# Design review: a minibinder against AbiP

The target was abortive phage resistance protein AbiP from Erythrobacteraceae.

Target sequence: MVYFLRHRGAAGMMRSWEKTYEKYQNDLGHYFRFLYHLVRYVDRSATDEKHFYIQILRATLSESELILIAVNCCYGEGRDKFKKLVEDHALLHNLSEKAQREFDLGKMMGSGAFGA

Starting binder sequence: YEEDVRAFAEELRGEDPDDVADMVEFYAVLLELVEEMLPRWHSPSSPLKALGREYIRELLDQGEEEDAEDLIEAMQ

Co-folded model of the target and the binder:
Amino acid sequence: MVYFLRHRGAAGMMRSWEKTYEKYQNDLGHYFRFLYHLVRYVDRSATDEKHFYIQILRATLSESELILIAVNCCYGEGRDKFKKLVEDHALLHNLSEKAQREFDLGKMMGSGAFGA
Amino acid sequence: YEEDVRAFAEELRGEDPDDVADMVEFYAVLLELVEEMLPRWHSPSSPLKALGREYIRELLDQGEEEDAEDLIEAMQ
Repeated sequence: MVYFLRHRGAAGMMRSWEKTYEKYQNDLGHYFRFLYHLVRYVDRSATDEKHFYIQILRATLSESELILIAVNCCYGEGRDKFKKLVEDHALLHNLSEKAQREFDLGKMMGSGAFGA
Repeated sequence: YEEDVRAFAEELRGEDPDDVADMVEFYAVLLELVEEMLPRWHSPSSPLKALGREYIRELLDQGEEEDAEDLIEAMQ
């Protein structure tokens, strides 16, 4: 896995993601739309509680979900708007360094996504 | 999802074999990740949906009805 992702062009990875998204379009569409709105509303909130909700969200997301979020931000519809929110709130903080290396995420995501 | 992976490989016939192998392998990894995620998302006890419901409640308590409705719709 690590070797695979380090040596691949972004266009090829995007095609694999597009095929995945096509297969699960309804499920992934609802998932990422929900997640985007959740983070967006927390981000725009004037409440003192927004850091609490972001901390809980980070703790709630599984490693599989973190990887899929990152891939969507790198190759999918998340590139336009969701990527910035992910970076601003360090949403991928709990993603292991091994997974970050294996999916070559540092080249496609600002370091703020991982809480650097 | 072996059938899906095979169909993708067939779709890529004629392209550079090394690129095809890489794309097919990444697709298989992505399918596995999605299959791990979906049961959590669809579960009645989804932790993510539980968090969404808590935030919806907070929005309603603050009188932010339009924002709460948007989040409810996104949750489906």

All structures and outcomes described here were computed from a structural model, so they are plausible predictions that no measurement has confirmed.

## 1. Q62R

Q62R, in binder helix 3, was predicted to bind about as well as the starting design, which remained the incumbent. The glutamine had only grazed target T47, and the arginine only grazed target S45. Neither side chain appeared to contribute much here.

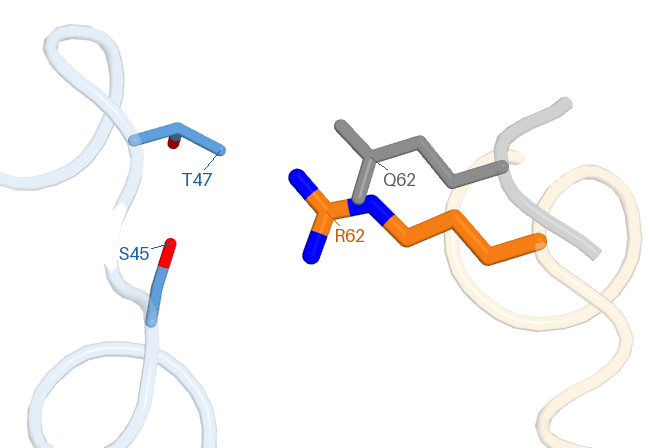
Q62R near target S45 and T47, with the old side chain gray, the new one orange and target residues blue. Dashes in these pictures mark polar contacts in a single prediction; the text counts only contacts that most of the models share.

## 2. M23K/Y27T/E73L

This variant came out level in the prediction and was not kept. In helix 2, M23K gave up packing against target G12 and R15 and put a positive charge near that arginine. Y27T lost target T20 but added a hydrogen bond to target S16, which may have offset the losses. Binder position 73, in helix 4, made no lasting target contact with either side chain.

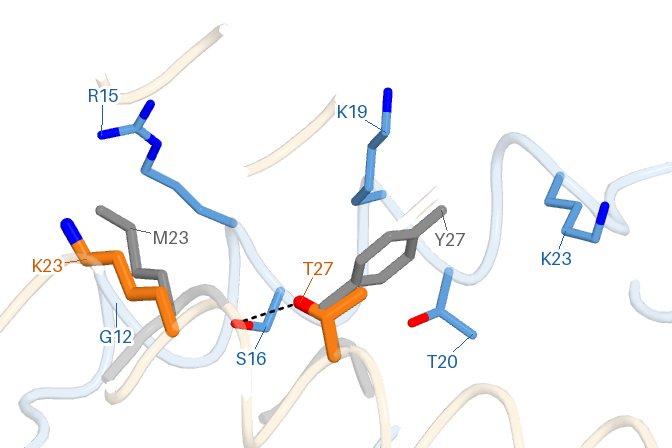
M23K and Y27T with target G12, R15, S16, K19, T20 and K23.

## 3. P39A/D61A/A74G

P39A/D61A/A74G made little difference to predicted binding, and the incumbent stayed. Binder positions 39 and 61 had no steady partners on the target. In helix 4, A74 had rested against target R33, F34 and H37, whereas glycine only skimmed the surface. Losing that methyl group seemed tolerable in this combination.

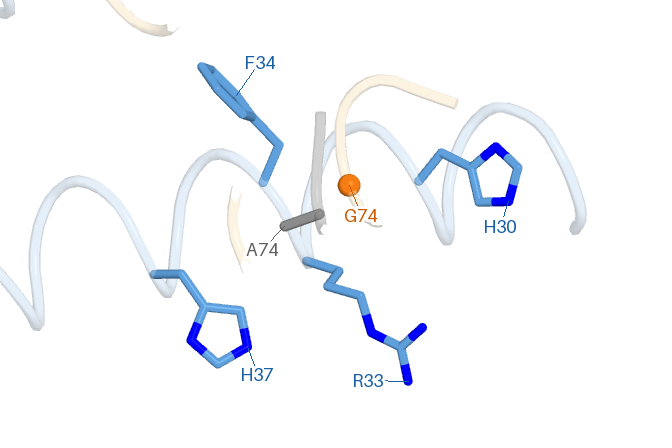
A74G beside target H30, R33, F34 and H37.

## 4. F26N/Y27S/L30W

These helix 2 mutations produced a variant that was predicted to bind worse and was dropped. Binder F26 had lain across target L5, M13, S16, V71 and F103. Asparagine kept only L5 of this mostly nonpolar patch, while hydrogen-bonding to the backbone of target R6. Y27S lost packing on target K19 and T20. L30W retained the leucine's partners and reached target L5 and F103, but evidently did not rescue the combination. The cost could not be assigned to one mutation.

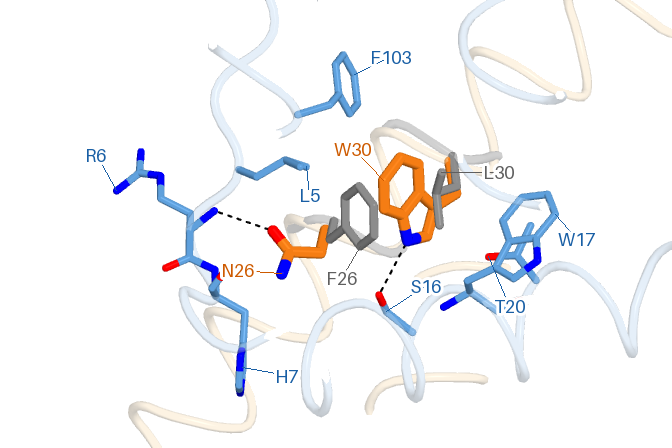
L30W and F26N among target L5, R6, S16, W17, T20 and F103.

## 5. D70E

D70E, in helix 4, left predicted binding about the same and was not adopted. The aspartate had packed against target Y41 and hydrogen-bonded to it. The longer glutamate lay against target H37 instead, while binder L59 picked up contact with target Y41, possibly an even trade.

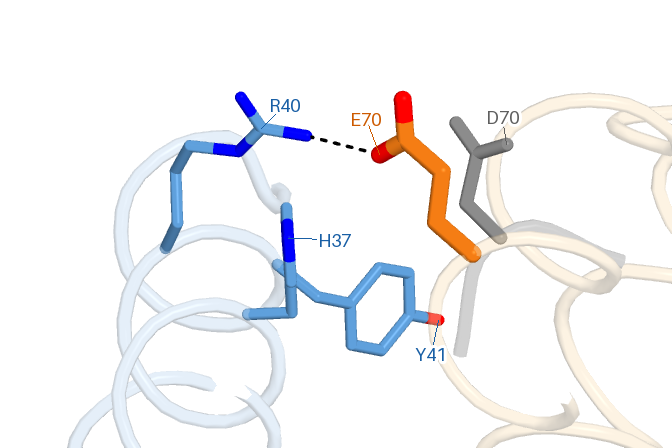
D70E with target H37, R40 and Y41.

## 6. L12F/L38M/L48T

L12F/L38M/L48T came out behind in the prediction and was discarded. Binder L48, in helix 3, had nestled against target Y31, F34 and L35, but the smaller, more polar threonine reached only F34. In helix 2, L38M kept target D27 and lost target Y24, while L12F in helix 1 added packing on target R15. Reduced hydrophobic contact was a likely cause, although the mutations were not tested separately.

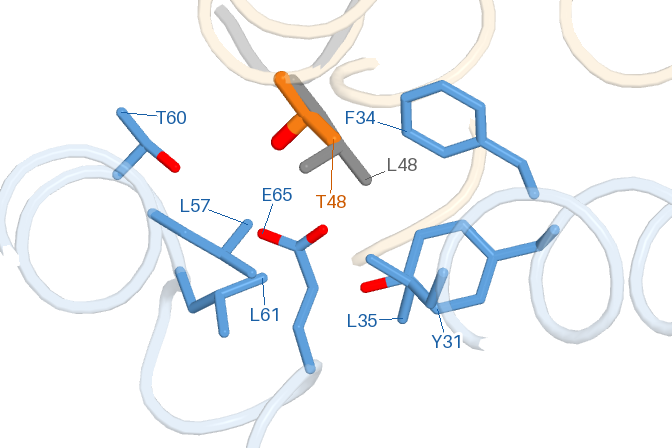
L48T and its target surroundings, including Y31, F34 and L35.

## 7. F26M

F26M was predicted to bind much like the incumbent, which was retained. Methionine preserved most of the phenylalanine's contacts, losing target V71 and adding target R8. This suggested that the helix 2 position did not require an aromatic ring.

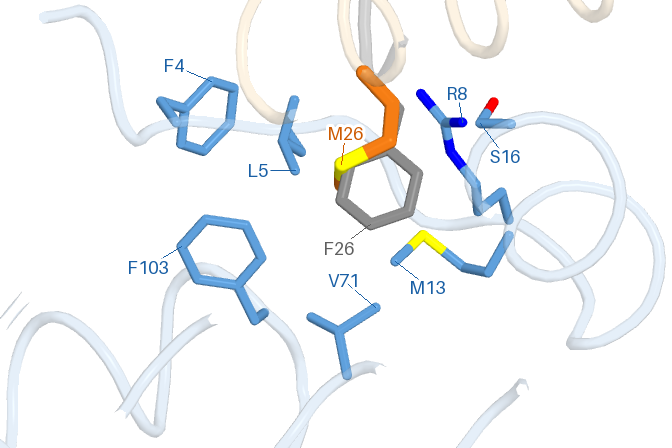
F26M with target F4, L5, R8, M13, S16, V71 and F103.

## 8. L12Y

With L12Y, the prediction was essentially unchanged, so leucine stayed. The helix 1 tyrosine leaned on target R15, which leucine had scarcely reached. Aromatic rings can pair well with arginine, but this contact brought no evident net benefit.

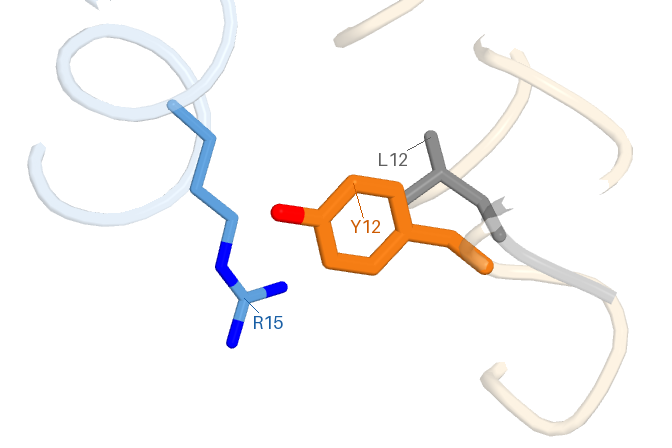
L12Y next to target R15.

## 9. L51F

The L51F variant was predicted to bind better and became the incumbent. In helix 3, phenylalanine kept the leucine's contacts with target Y53, I56 and L57 and extended to target L38. The larger ring probably filled this hydrophobic pocket more completely. Binder A74 and M75 also gained backbone hydrogen bonds to target H30, while A74 lost target R33, so a small adjustment of helix 4 may have contributed.

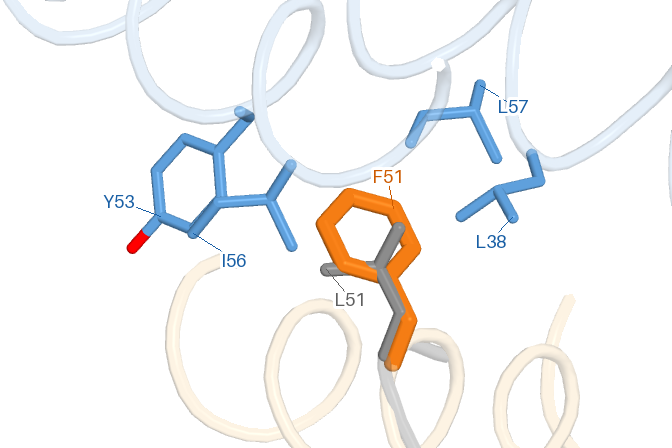
L51F among target L38, Y53, I56 and L57.

## 10. D70E

Tried again with F51 present, D70E came out even in the prediction and was left out. This time glutamate preserved both the hydrogen bond and the packing with target Y41. Together with variant 5, this suggested that either acidic residue served at binder position 70.

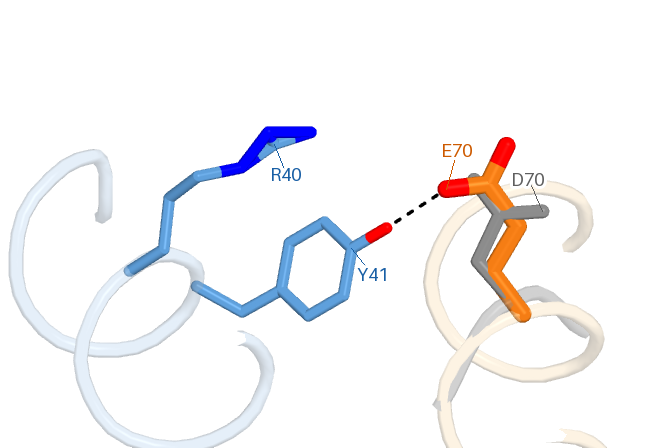
D70E beside target R40 and Y41.

## 11. V29S/F51L/D67Y

The prediction put V29S/F51L/D67Y behind the incumbent, and it was rejected. V29S removed helix 2 packing against target M1 and F103, and F51L gave up target L38. In helix 4, D67Y exchanged a salt bridge with target R44 for a hydrogen bond and packing. Given variant 9, the return to leucine probably explained some of the decline, though the other mutations may have added to it.

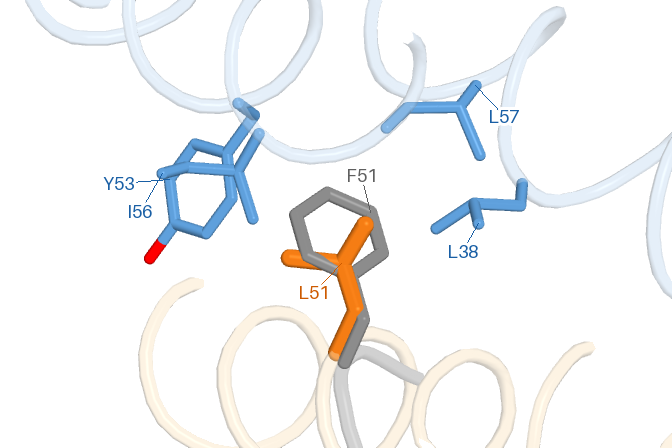
F51L with target L38, Y53, I56 and L57.

## 12. F26A/W41F/Q62R

F26A/W41F/Q62R came out ahead in the prediction, and all three mutations were carried forward alongside L51F. F26A surrendered the ring's broad hydrophobic contact and touched only target R8, to which binder D22 gained a backbone hydrogen bond. W41F, also in helix 2, kept target H30, Y31 and F34 with a smaller ring. Binder R62 now hydrogen-bonded to target S45 and rested on target T47.

No single mutation could be credited. Q62R alone had been neutral in the starting design, and the contacts did not explain why so much packing at binder position 26 could be spared.

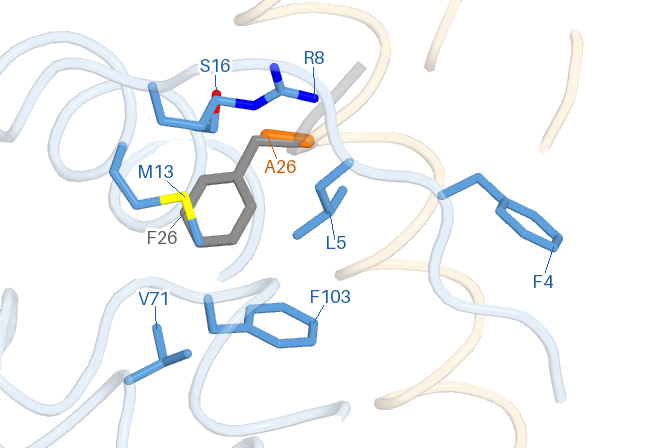
F26A with target F4, L5, R8, M13, S16, V71 and F103.

## 13. M37L

The M37L variant was predicted to bind worse, so methionine stayed in helix 2. Both side chains packed against target Y31, E65 and L68, leaving no clear explanation in the contacts. Flexible, unbranched methionine may have fitted this space more comfortably than branched leucine.

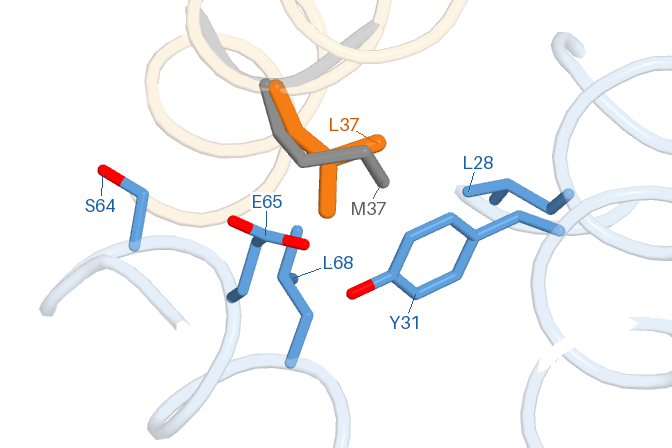
M37L amid target L28, Y31, S64, E65 and L68.

## 14. L71Y

L71Y came out far behind in the prediction and was not kept. The helix 4 leucine had sat against target F34, H37 and L38. Tyrosine lost target F34 and reached target Y41 instead. Hydrogen bonds from binder R62 to target S45 and from binder D70 to target Y41 also disappeared. The bulky, hydroxyl-bearing ring probably fitted poorly and disturbed its neighbours.

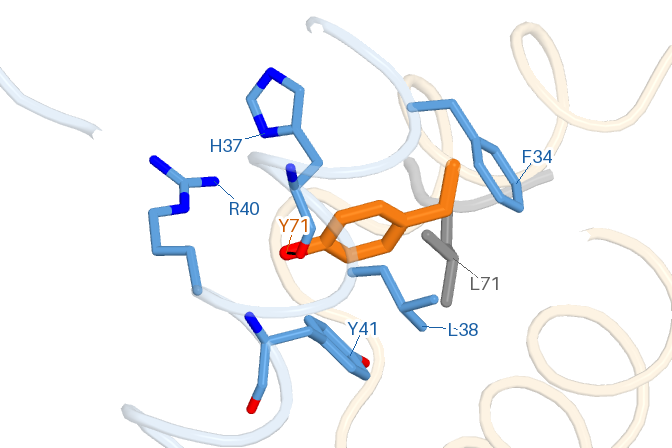
L71Y near target F34, H37, L38, R40 and Y41.

## 15. L48S

With L48S, the binder was predicted to bind far worse, and the incumbent stood. Leucine had contacted target Y31, F34, L35 and T60, whereas serine kept only F34. Binder L33, in helix 2, also lost its packing on target S64, I67 and L68. As with threonine in variant 6, a small polar side chain likely left a hydrophobic site underfilled, and here the mutation acted alone.

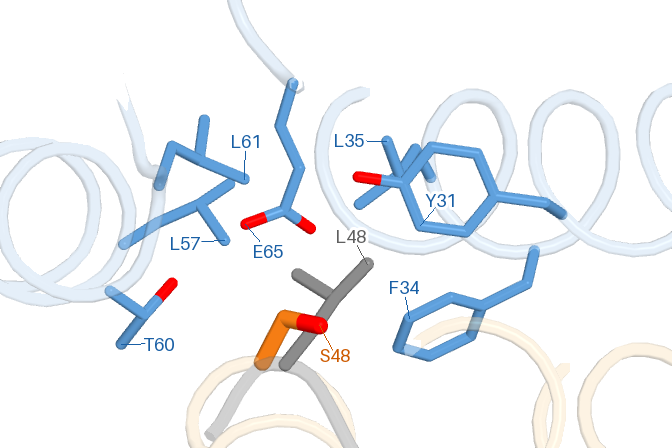
L48S with nearby target residues, including Y31, F34, L35 and T60.

## 16. E11D/E25L/E58R

E11D/E25L/E58R roughly tied with the incumbent in the prediction and was not adopted. E11D preserved the helix 1 salt bridge to target K19, and E25L kept helix 2 contact with target L5. In helix 3, E58R turned a like-charge pairing with target E49 into a salt bridge but lost a hydrogen bond to target Y53. These effects may have cancelled.

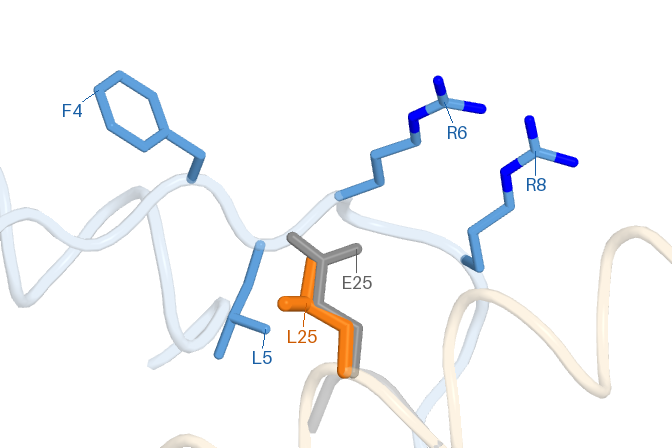
E25L beside target F4, L5, R6 and R8.

## The final design and what the target favors

The best design was variant 12, carrying F26A/W41F/L51F/Q62R relative to the start. It was predicted to bind far better than the starting design, and its interface was modelled with confidence.

Final binder sequence: YEEDVRAFAEELRGEDPDDVADMVEAYAVLLELVEEMLPRFHSPSSPLKAFGREYIRELLDRGEEEDAEDLIEAMQ

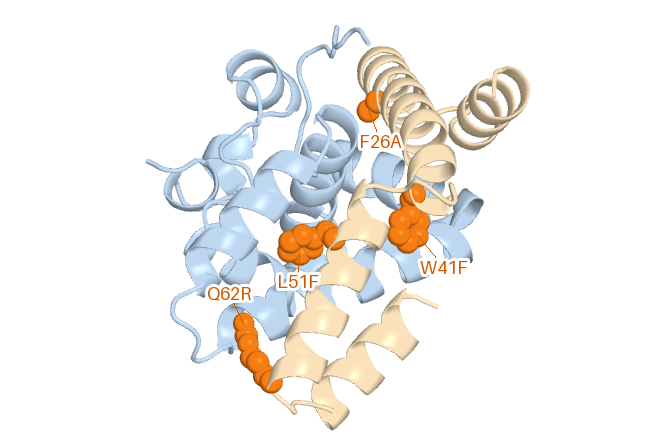
The final complex, with the target pale blue, the binder pale orange and the side chains changed by F26A/W41F/L51F/Q62R as orange spheres.

The predictions favored a closely fitted hydrophobic interface, and single mutations gave the clearest evidence at four binder positions. Position 51 did better with phenylalanine than leucine against target L38, Y53, I56 and L57. Leucine was preferred at position 48, against target Y31, F34 and L35, and at position 71, against target F34, H37 and L38. Position 37 favored methionine against target Y31, E65 and L68.

Binder A26, F41 and R62 were favored as a set. Binder L30, L33 and V34 extended the nonpolar face, while binder D4, E11, E15 and D67 formed salt bridges with target K23, K19, R15 and R44, respectively. The individual value of these contacts was not established. Single mutations at binder positions 12 and 70 changed little.

The predictions argued most strongly against a small polar residue at binder position 48 and tyrosine at 71, and also against leucine at 37. They likewise disfavored the combinations containing F26N/Y27S or V29S, which put small polar residues on the packing face of helix 2.